Substitutions in a nanobody designed against the bacterial nucleoid-associated protein CBD38_00230

A histidine, set beside a proline in a loop leading into a helix, is the most distinctive residue of this site on the bacterial nucleoid-associated protein CBD38_00230. The site also takes in that helix, a strand and neighbouring loops. The structures and binding effects described here are all computed, and none is an experimental finding.

Target sequence: MADLKNIMAAAQRMQEGIKEAQDKLKQQRVDINVGANAVKLTMQGDYKIENLEIDASARQHPDLTKMIISAVNQGIEKVTDNQKKQILELAKDINMDDVTGGEDSSE

Starting nanobody (VHH) sequence: QVQLVESGGGLVQSGDSLRLSCTASGRLSSDKLMGWYRQAPGKRRELVADIRDNDRANYADSVKGRFTISRDNTKDTVYLQMNSLKPEDTAVYYCNAFFFDSAPDYWGKGTQVTVSS

Folding the sequences together gives this model.
Amino acid sequence: MADLKNIMAAAQRMQEGIKEAQDKLKQQRVDINVGANAVKLTMQGDYKIENLEIDASARQHPDLTKMIISAVNQGIEKVTDNQKKQILELAKDINMDDVTGGEDSSE
Amino acid sequence: QVQLVESGGGLVQSGDSLRLSCTASGRLSSDKLMGWYRQAPGKRRELVADIRDNDRANYADSVKGRFTISRDNTKDTVYLQMNSLKPEDTAVYYCNAFFFDSAPDYWGKGTQVTVSS
């Protein structure tokens, strides 16, 4: 049977893990490249666009706006996927073993 | 999943013509660009021409009037007719498919085009 001391210790480790994961996400970057560098985008883990480069050869392309939209949406998807992975790793690392005496490694 | 296979490259002389083909297999969704990029030794890969599902073609300035992109809807094939070839056109030519709705670009393995003077 888990006691109150084990529950409080698990909660503290969870809080520390969440903080570390948030800091890690803010330091992450994803790079998106559409059409062999026609549109290059760098997005930070908090969805801030750090850089957007449009190659000179692409500036006259009639579908440039759609390429930019695609690059932005791809960045958002990748950052979101990274966040989902970080949350899953946090849940794994916090592990309820200390509280319940069981094992949770399947997720 | 889309696979792209190029053909039609080779060695020709200045002034000659070549026709490149790119055949796509797999699921071809709507609203995409298909086309050709090229990469010469020591240079970046650059757009040559692309064509949208509504047959609107776009060309690099260096090939306008000499190259024509087209497609055959019944065969999922895109063609690049290259006329009045110059030594500057020497490069590996890559087929590309770009889907606007979120998929990354798909690329062929490339076909060598060499134009001697």

Numbering is sequential along each chain and follows no antibody scheme. Substitutions are always in the binder, and each design is made from and compared with the template, the best design so far.

At the outset, the binder's CDR2 faces the target's His61, Pro62 and Asp63. CDR3 lies across the target's strand at Val34 and its helix at Lys66, Met67 and Ser70. Framework residues cover the target's Gly35 and Ala36, and the binder's Arg44 and Asp31 form salt bridges with the target's Asp55 and Lys66, respectively.

The first design carries F98M and P104T in CDR3. Phe98 packs against the target's Val34, Met67 and Ser70, while Pro104 only grazes its Gln74. Once both are made, the binder is predicted to grip the target about as tightly as the template does, and the template is kept. Met98 gives up Ser70 but retains Val34 and Met67, suggesting that a flexible nonpolar chain can stand in for the ring. Thr104 remains peripheral.

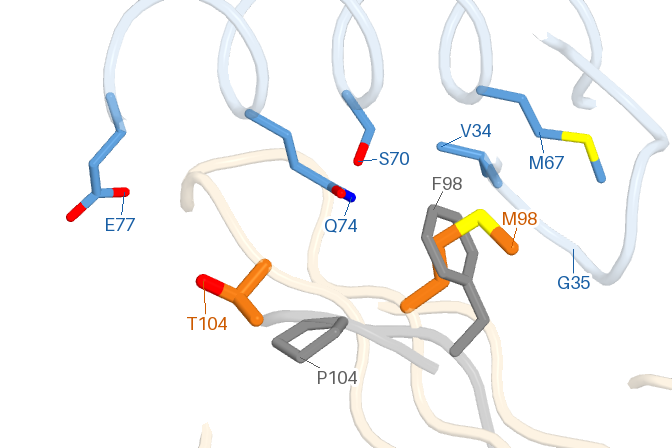
F98M and P104T near the target's Val34, Met67, Ser70 and Gln74, with old side chains gray, new ones orange and target residues blue. These views use one predicted model apiece and draw its polar contacts as dashes; some don't hold up in repeat predictions, and the text doesn't count them.

The next design makes A103S and D105E, also in CDR3. Ala103 brushes the target's Gln74, and Asp105 hydrogen-bonds to the backbone of its Gly35. The pair is likely an improvement in predicted binding and becomes the template. Glu105 keeps the hydrogen bond and adds packing on Val34, plausibly through its extra methylene. Ser103 still only brushes Gln74, and the binder's Arg56 eases off the target's Pro62. Glu105 offers the clearer explanation, although neither substitution is tested alone.

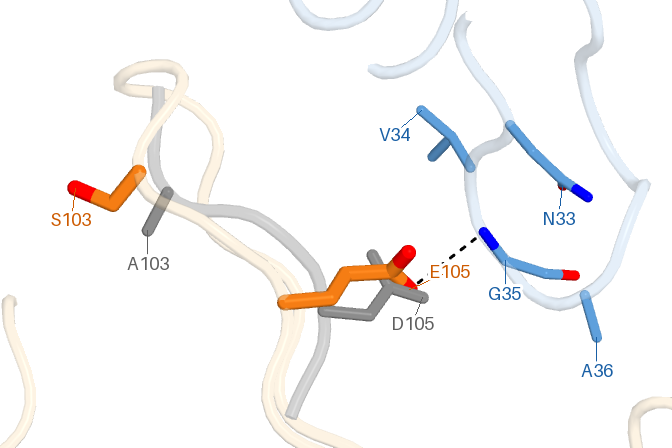
D105E and A103S, shown with the target's Asn33, Val34, Gly35 and Ala36.

D50A in CDR2 is then paired with F99W in CDR3. Asp50 packs on and hydrogen-bonds to the target's His61, while the backbone of Phe99 hydrogen-bonds to the target's Ser70. These substitutions may render the binder far less potent at binding than the template, by the model's estimate. No reliable pose emerges. Alanine cannot accept a side-chain hydrogen bond from histidine, though the bulkier Trp99 could also disturb CDR3.

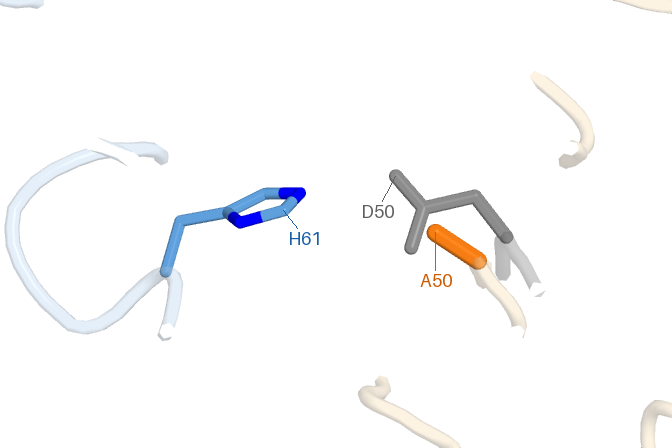
D50A beside the target's His61.

Another design combines D31P in CDR1 with F98V and S102G in CDR3. In this template Asp31 only skims the target's Lys66, Phe98 rests on its Val34 and Met67, and Ser102 lightly touches its Ser70, Asn73, Gln74 and Glu77. With these substitutions, the modelled binder appears to bind far less tightly. Its placement is uncertain. Valine may be too short for the nonpolar patch, and proline and glycine may alter the loops' shapes.

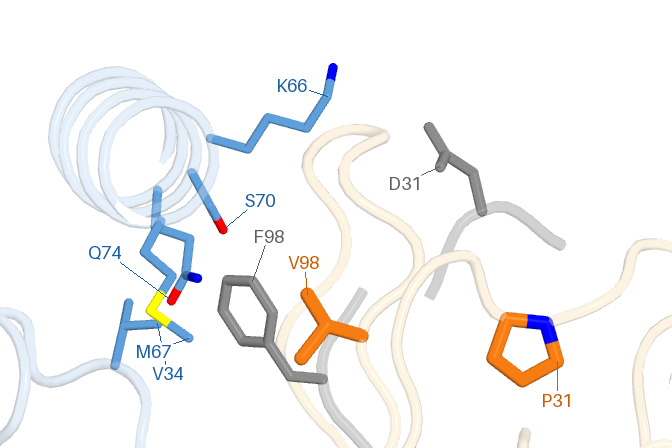
F98V and D31P with the target's Val34, Lys66, Met67 and Ser70.

L33T, D50N and F98S span the three CDRs. Leu33 packs on the target's His61 and Asp63, Asp50 bonds to the same histidine, and Phe98 covers the target's Val34 and Met67. Predicted binding strength for this variant seems far lower than for the template. The model cannot settle on a complex, perhaps because small polar side chains replace nonpolar ones on both sides of the site.

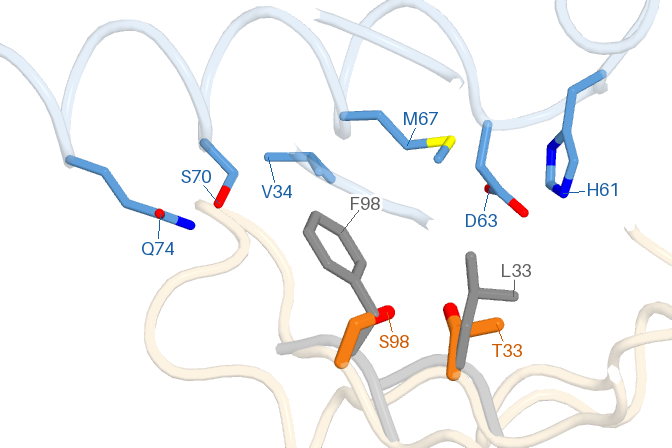
F98S and L33T, laid onto the template's pose, near the target's Val34, His61, Asp63 and Met67.

D50N and N58V both fall in CDR2. Asp50 and Asn58 each hydrogen-bond to and pack on the target's His61, and Asn58 also lies against its Pro62. Once these are made, the binder is expected to grip more loosely than the template. Asn50 keeps the hydrogen bond but loses the packing, whereas Val58 keeps the packing but loses the bond. The weakened hold on His61 probably outweighs the return of the binder's Arg56 to Pro62.

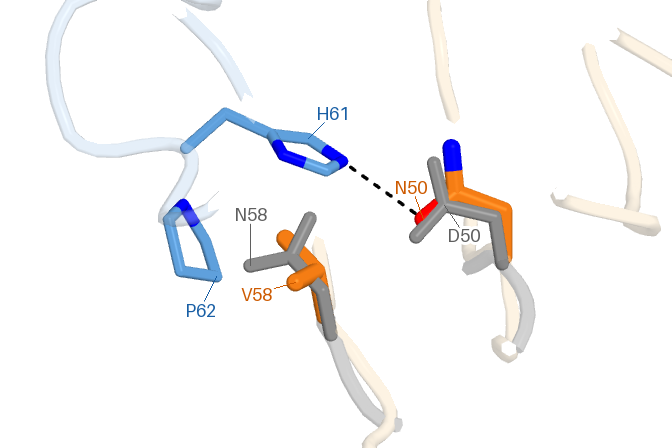
N58V and D50N against the target's His61 and Pro62.

The next design introduces L33F, D50L and S102D. Leu33 and Asp50 both meet the target's His61, and Ser102 sits at the fringe of its helix. The combination is likely a large setback in predicted binding. No dependable pose is found. Leucine offers His61 no polar partner, phenylalanine may crowd it, and Asp102 could be repelled by the target's Glu77.

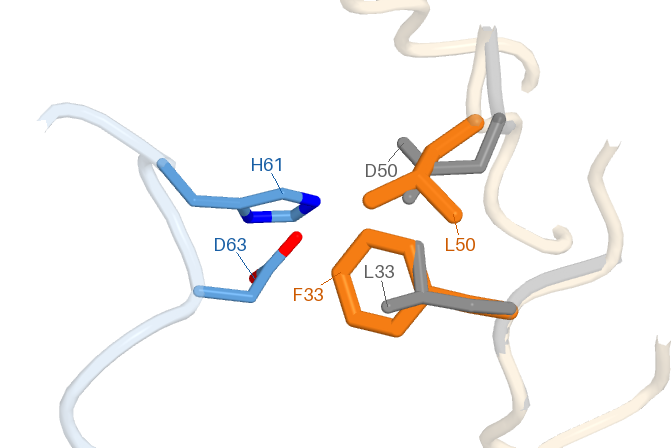
L33F and D50L, laid onto the template's pose, with the target's His61 and Asp63.

R52F in CDR2 comes with S103D in CDR3. Arg52 packs on the target's Asp63 and forms a salt bridge with it, despite the nearby positive charge of the target's Lys66. Ser103 grazes the target's Gln74. In the prediction, these substitutions may render the binder less potent than the template. Phe52 scarcely reaches Asp63 or Lys66, and Asp103 makes no lasting contact, although the binder's Phe100 gains the target's Met67. The salt bridge seems worth more than relief from the like charge.

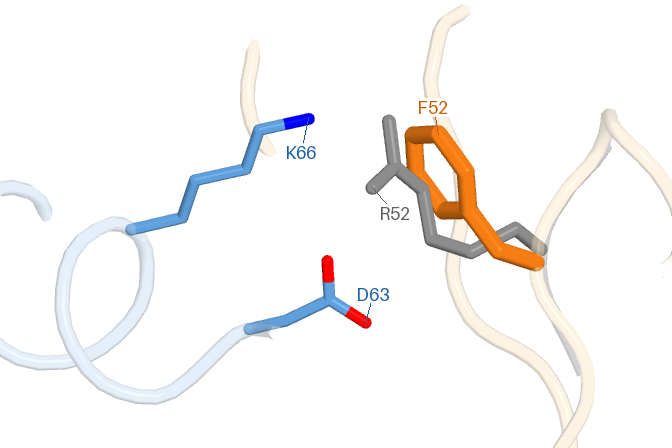
R52F near the target's Asp63 and Lys66.

R56V, F98W and S102T follow. Arg56 here only brushes the target's Pro62, Phe98 packs on its Val34, Met67 and Ser70, and Ser102 skims its helix. With these substitutions, the binder appears to bind less tightly in the model. Val56 is out of contact, Trp98 keeps the same partners, and Thr102 gains packing on the target's Asn73 and Gln74 and a hydrogen bond to its Glu77. The contacts do not explain the decline, though tryptophan's bulk or the lost positive charge might.

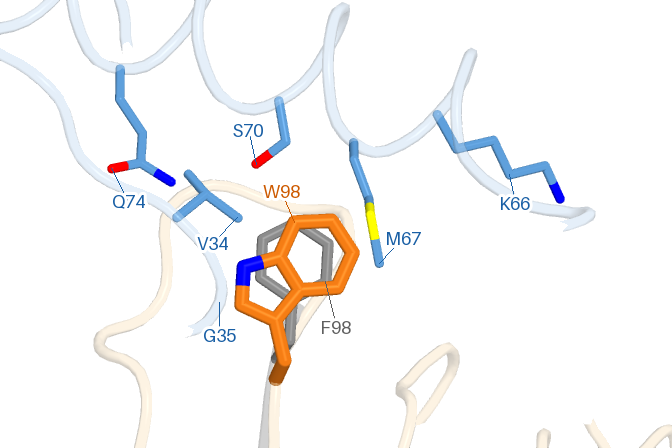
F98W among the target's Val34, Lys66, Met67 and Ser70.

F98S and F100N replace aromatic residues of CDR3. Phe98 covers the target's Val34 and Met67, and Phe100 lies against its Asp63 and Lys66. Computed binding strength seems far lower than for the template. The binder has no well-defined position, presumably because much of the nonpolar surface that CDR3 presents to the helix is gone.

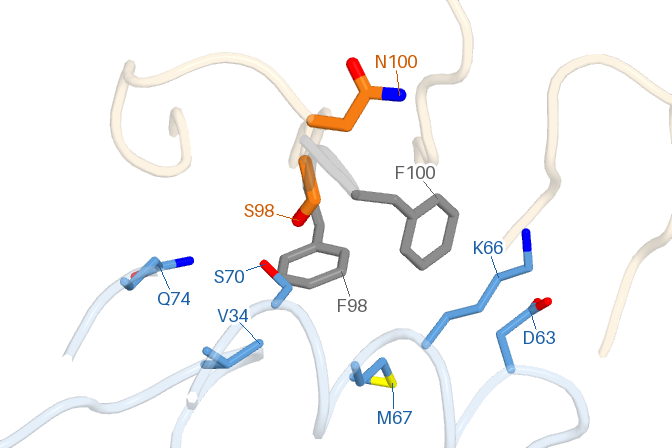
F100N and F98S, laid onto the template's pose, with the target's Val34, Asp63, Lys66 and Met67.

Another design couples D50E with F98S, changing the binder's contacts with the target's His61 and with its Val34, Met67 and Ser70. Once both are made, the binder is predicted to grip far more loosely than the template. No convincing complex forms. Glutamate preserves the charge but may overshoot the histidine, and serine is a poor match for a nonpolar patch. Every design with Ser98 so far has lost its pose, always alongside other substitutions.

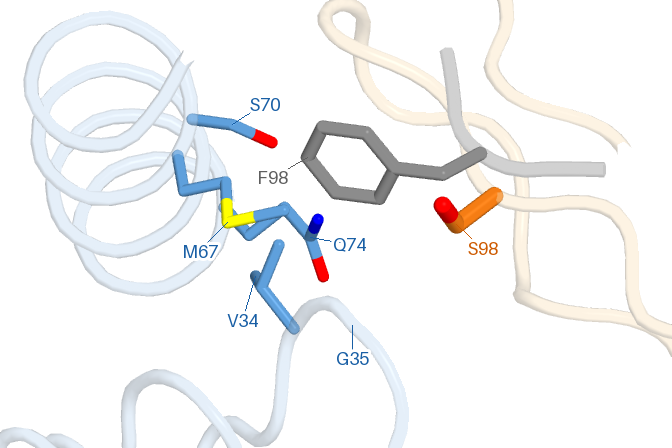
F98S facing the target's Val34, Met67 and Ser70.

M34L in CDR1 is next combined with F98M. The binder's Met34 has no steady contact with the target, while Phe98 packs on the target's Val34, Met67 and Ser70. This pair is likely an improvement in modelled binding, and it becomes the template. Leu34 stays out of contact, and Met98 again holds Val34 and Met67. The binder's Ser102 and the backbone of its Phe100 now engage the target's Asn73. Meanwhile Leu33 and Asp50 lose packing on the target's His61, and Phe100 leaves its Asp63, whose like charge Asp50 approaches. Since F98M with P104T made no evident difference, the gain may reflect subtle repositioning involving Leu34.

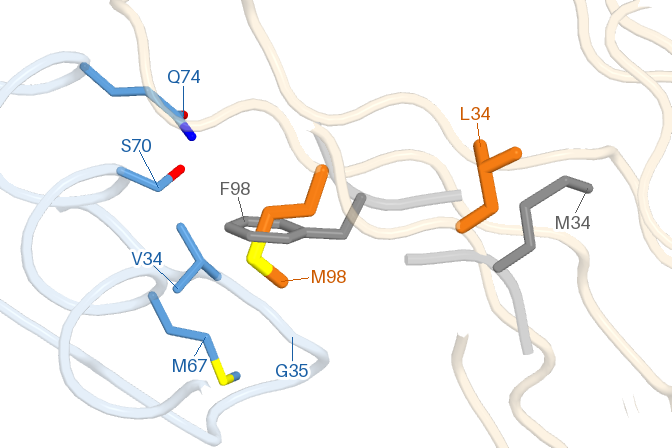
F98M and M34L, shown with the target's Val34, Gly35, Met67 and Ser70.

R56I, A57P and N58F alter consecutive CDR2 residues. Arg56 now forms a salt bridge with the target's Asp63, Ala57 makes no steady contact, and Asn58 bonds to the target's His61 and packs on it and Pro62. Together they may render the binder less potent than the template, as computed. Phe58 loses the hydrogen bond but spreads over the target's Gln60, His61 and Pro62, while Ile56 and Pro57 stay clear. The missing salt bridge or a backbone constrained by proline could be responsible.

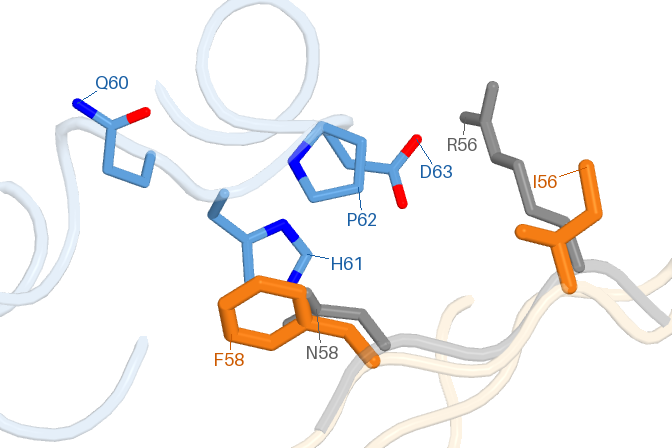
N58F and R56I along the target's Gln60, His61, Pro62 and Asp63.

The next design carries L33Y, R56S and M98L. Leu33 now only grazes the target's His61 and Asp63, Arg56 pairs with that aspartate, and Met98 packs on the target's Val34 and Met67. With these substitutions, the predicted binder appears to bind far less tightly. Tyr33 packs on His61 and Asp63 and hydrogen-bonds to the latter, Leu98 keeps methionine's partners, and Ser56 loses contact. The lost salt bridge is a plausible cost, but the contacts hardly account for so large a drop.

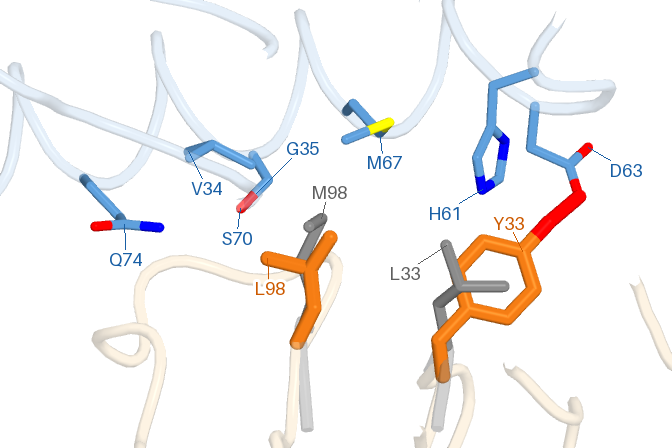
M98L and L33Y with the target's Val34, His61, Asp63 and Met67.

L28I, N58F and P104E place one substitution in each CDR. Leu28 makes no steady contact, Asn58 engages the target's His61 and Pro62, and Pro104 brushes its Gln74. Predicted binding strength seems higher than for the template, which this design replaces. Ile28 and Glu104 stay off the target, while Phe58 covers Gln60, His61 and Pro62. The binder's Asp50, Arg56 and Phe100 regain packing on the target's His61, Pro62 and Asp63, respectively, though CDR3 loses backbone hydrogen bonds to the target's Ser70 and Asn73. An aromatic face suits histidine and proline rings, so the earlier decline with N58F may have come from R56I or A57P.

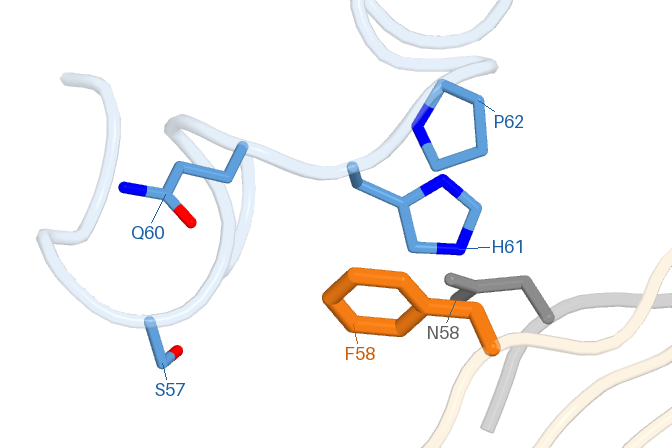
N58F against the target's Gln60, His61 and Pro62.

R56S, F100I and S103A are then applied. Arg56 packs on the target's Pro62 and pairs with its Asp63, and Phe100 spans its Asp63, Lys66 and Met67. Ser103 now packs on the target's Ser70 and hydrogen-bonds to its Asn73 and, through backbone, Gln74. Once these are made, the binder is expected to grip far more loosely than the template. Ser56 loses contact, Ile100 keeps only Lys66 and Ala103 only Ser70. The binder's Asp31 also loses its salt bridge to Lys66. These scattered losses probably add up.

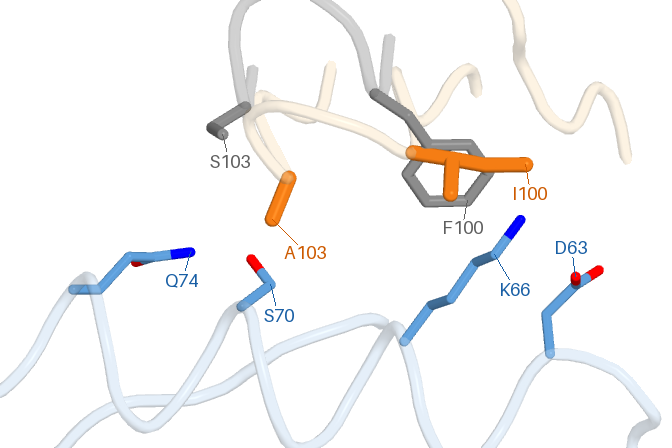
S103A and F100I, with the template laid onto the new pose, near the target's Asp63, Lys66, Ser70 and Gln74.

F58L is paired with F100P. Phe58 covers the target's Gln60, His61 and Pro62, and Phe100 lies on the start of its helix. The pair is likely a major setback for computed binding. No trustworthy pose results. Both flat aromatic faces disappear, and proline may also distort CDR3.

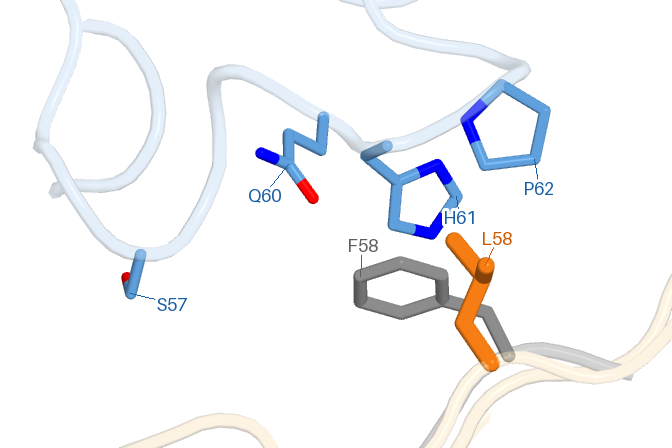
F58L, laid onto the template's pose, beside the target's Gln60, His61 and Pro62.

L33W, R52T and F58L surround the target's histidine loop. Leu33 skims the target's His61, Asp63 and Met67, Arg52 pairs with Asp63, and Phe58 rests on the loop itself. They may render the binder far less potent than the template, according to the prediction. The model cannot place it with confidence. Threonine cannot supply the salt bridge, leucine offers less surface, and tryptophan may not fit.

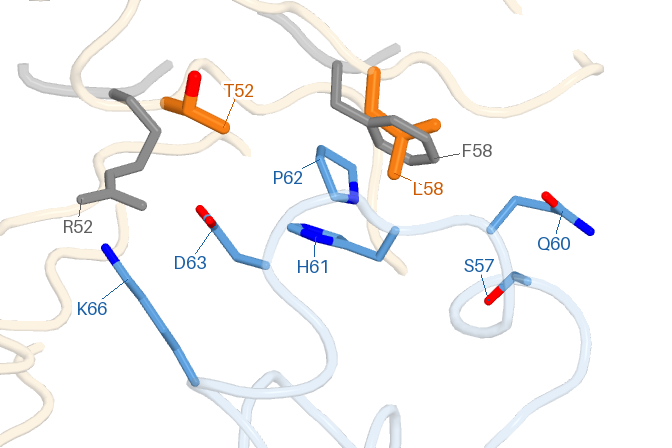
F58L and R52T with the target's His61, Pro62, Asp63 and Lys66.

Another design makes D50P, F58W and F100L. Asp50 and Phe58 share the target's His61, and Phe100 packs on its Asp63, Lys66 and Met67. With these substitutions, the modelled binder appears to bind far less tightly. Its position is again unresolved. Proline removes the hydrogen bond to His61 and may strain the binder's backbone, so this design says little about tryptophan at position 58.

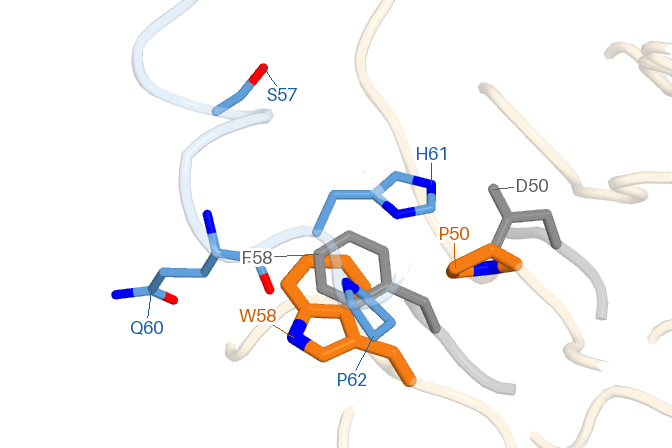
F58W and D50P near the target's Gln60, His61 and Pro62.

The best design overall is the one that introduced L28I, N58F and P104E, and it inherits A103S, D105E, M34L and F98M. It is predicted to bind far better than the starting nanobody, with a confidently modelled interface.

Final sequence: QVQLVESGGGLVQSGDSLRLSCTASGRISSDKLLGWYRQAPGKRRELVADIRDNDRAFYADSVKGRFTISRDNTKDTVYLQMNSLKPEDTAVYYCNAMFFDSSEEYWGKGTQVTVSS

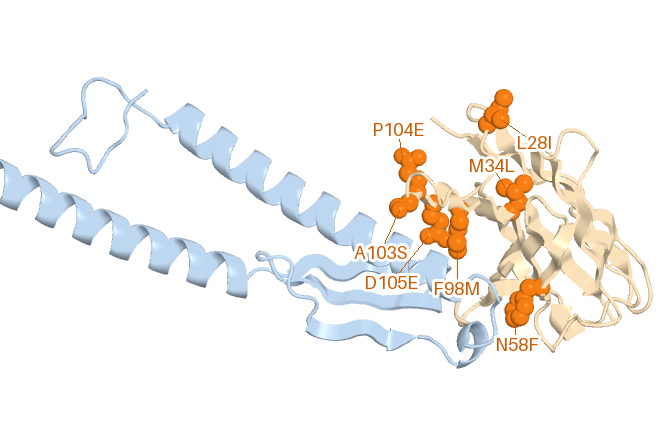
The final complex, with the target pale blue, the binder pale orange and side chains that differ from the start as orange spheres.

Because substitutions always come in groups, the preferences of single positions are inferences. At the target's histidine loop, the predictions favor a short hydrogen-bond acceptor, Asp50, against His61, and an aromatic ring, Phe58, over Gln60, His61 and Pro62. They favor the binder's Arg52 and Arg56 as partners for the target's Asp63. The target's Val34 and Met67 suit methionine or phenylalanine at binder position 98, and the start of its helix suits Phe100. At the edges, the binder's Ser103 offers a small polar group to the target's Asn73, and Glu105 reaches both Val34 and the Gly35 backbone. The framework contacts with the target's Gly35, Ala36 and Asp55 persist, but those framework residues are never varied.

The predictions disfavor every design that replaces the binder's Leu33, Asp50, Arg52, Arg56 or Phe100, puts a small residue at position 98, or introduces proline. Added contacts alone, as with Tyr33 and Thr102, do not ensure better predicted binding.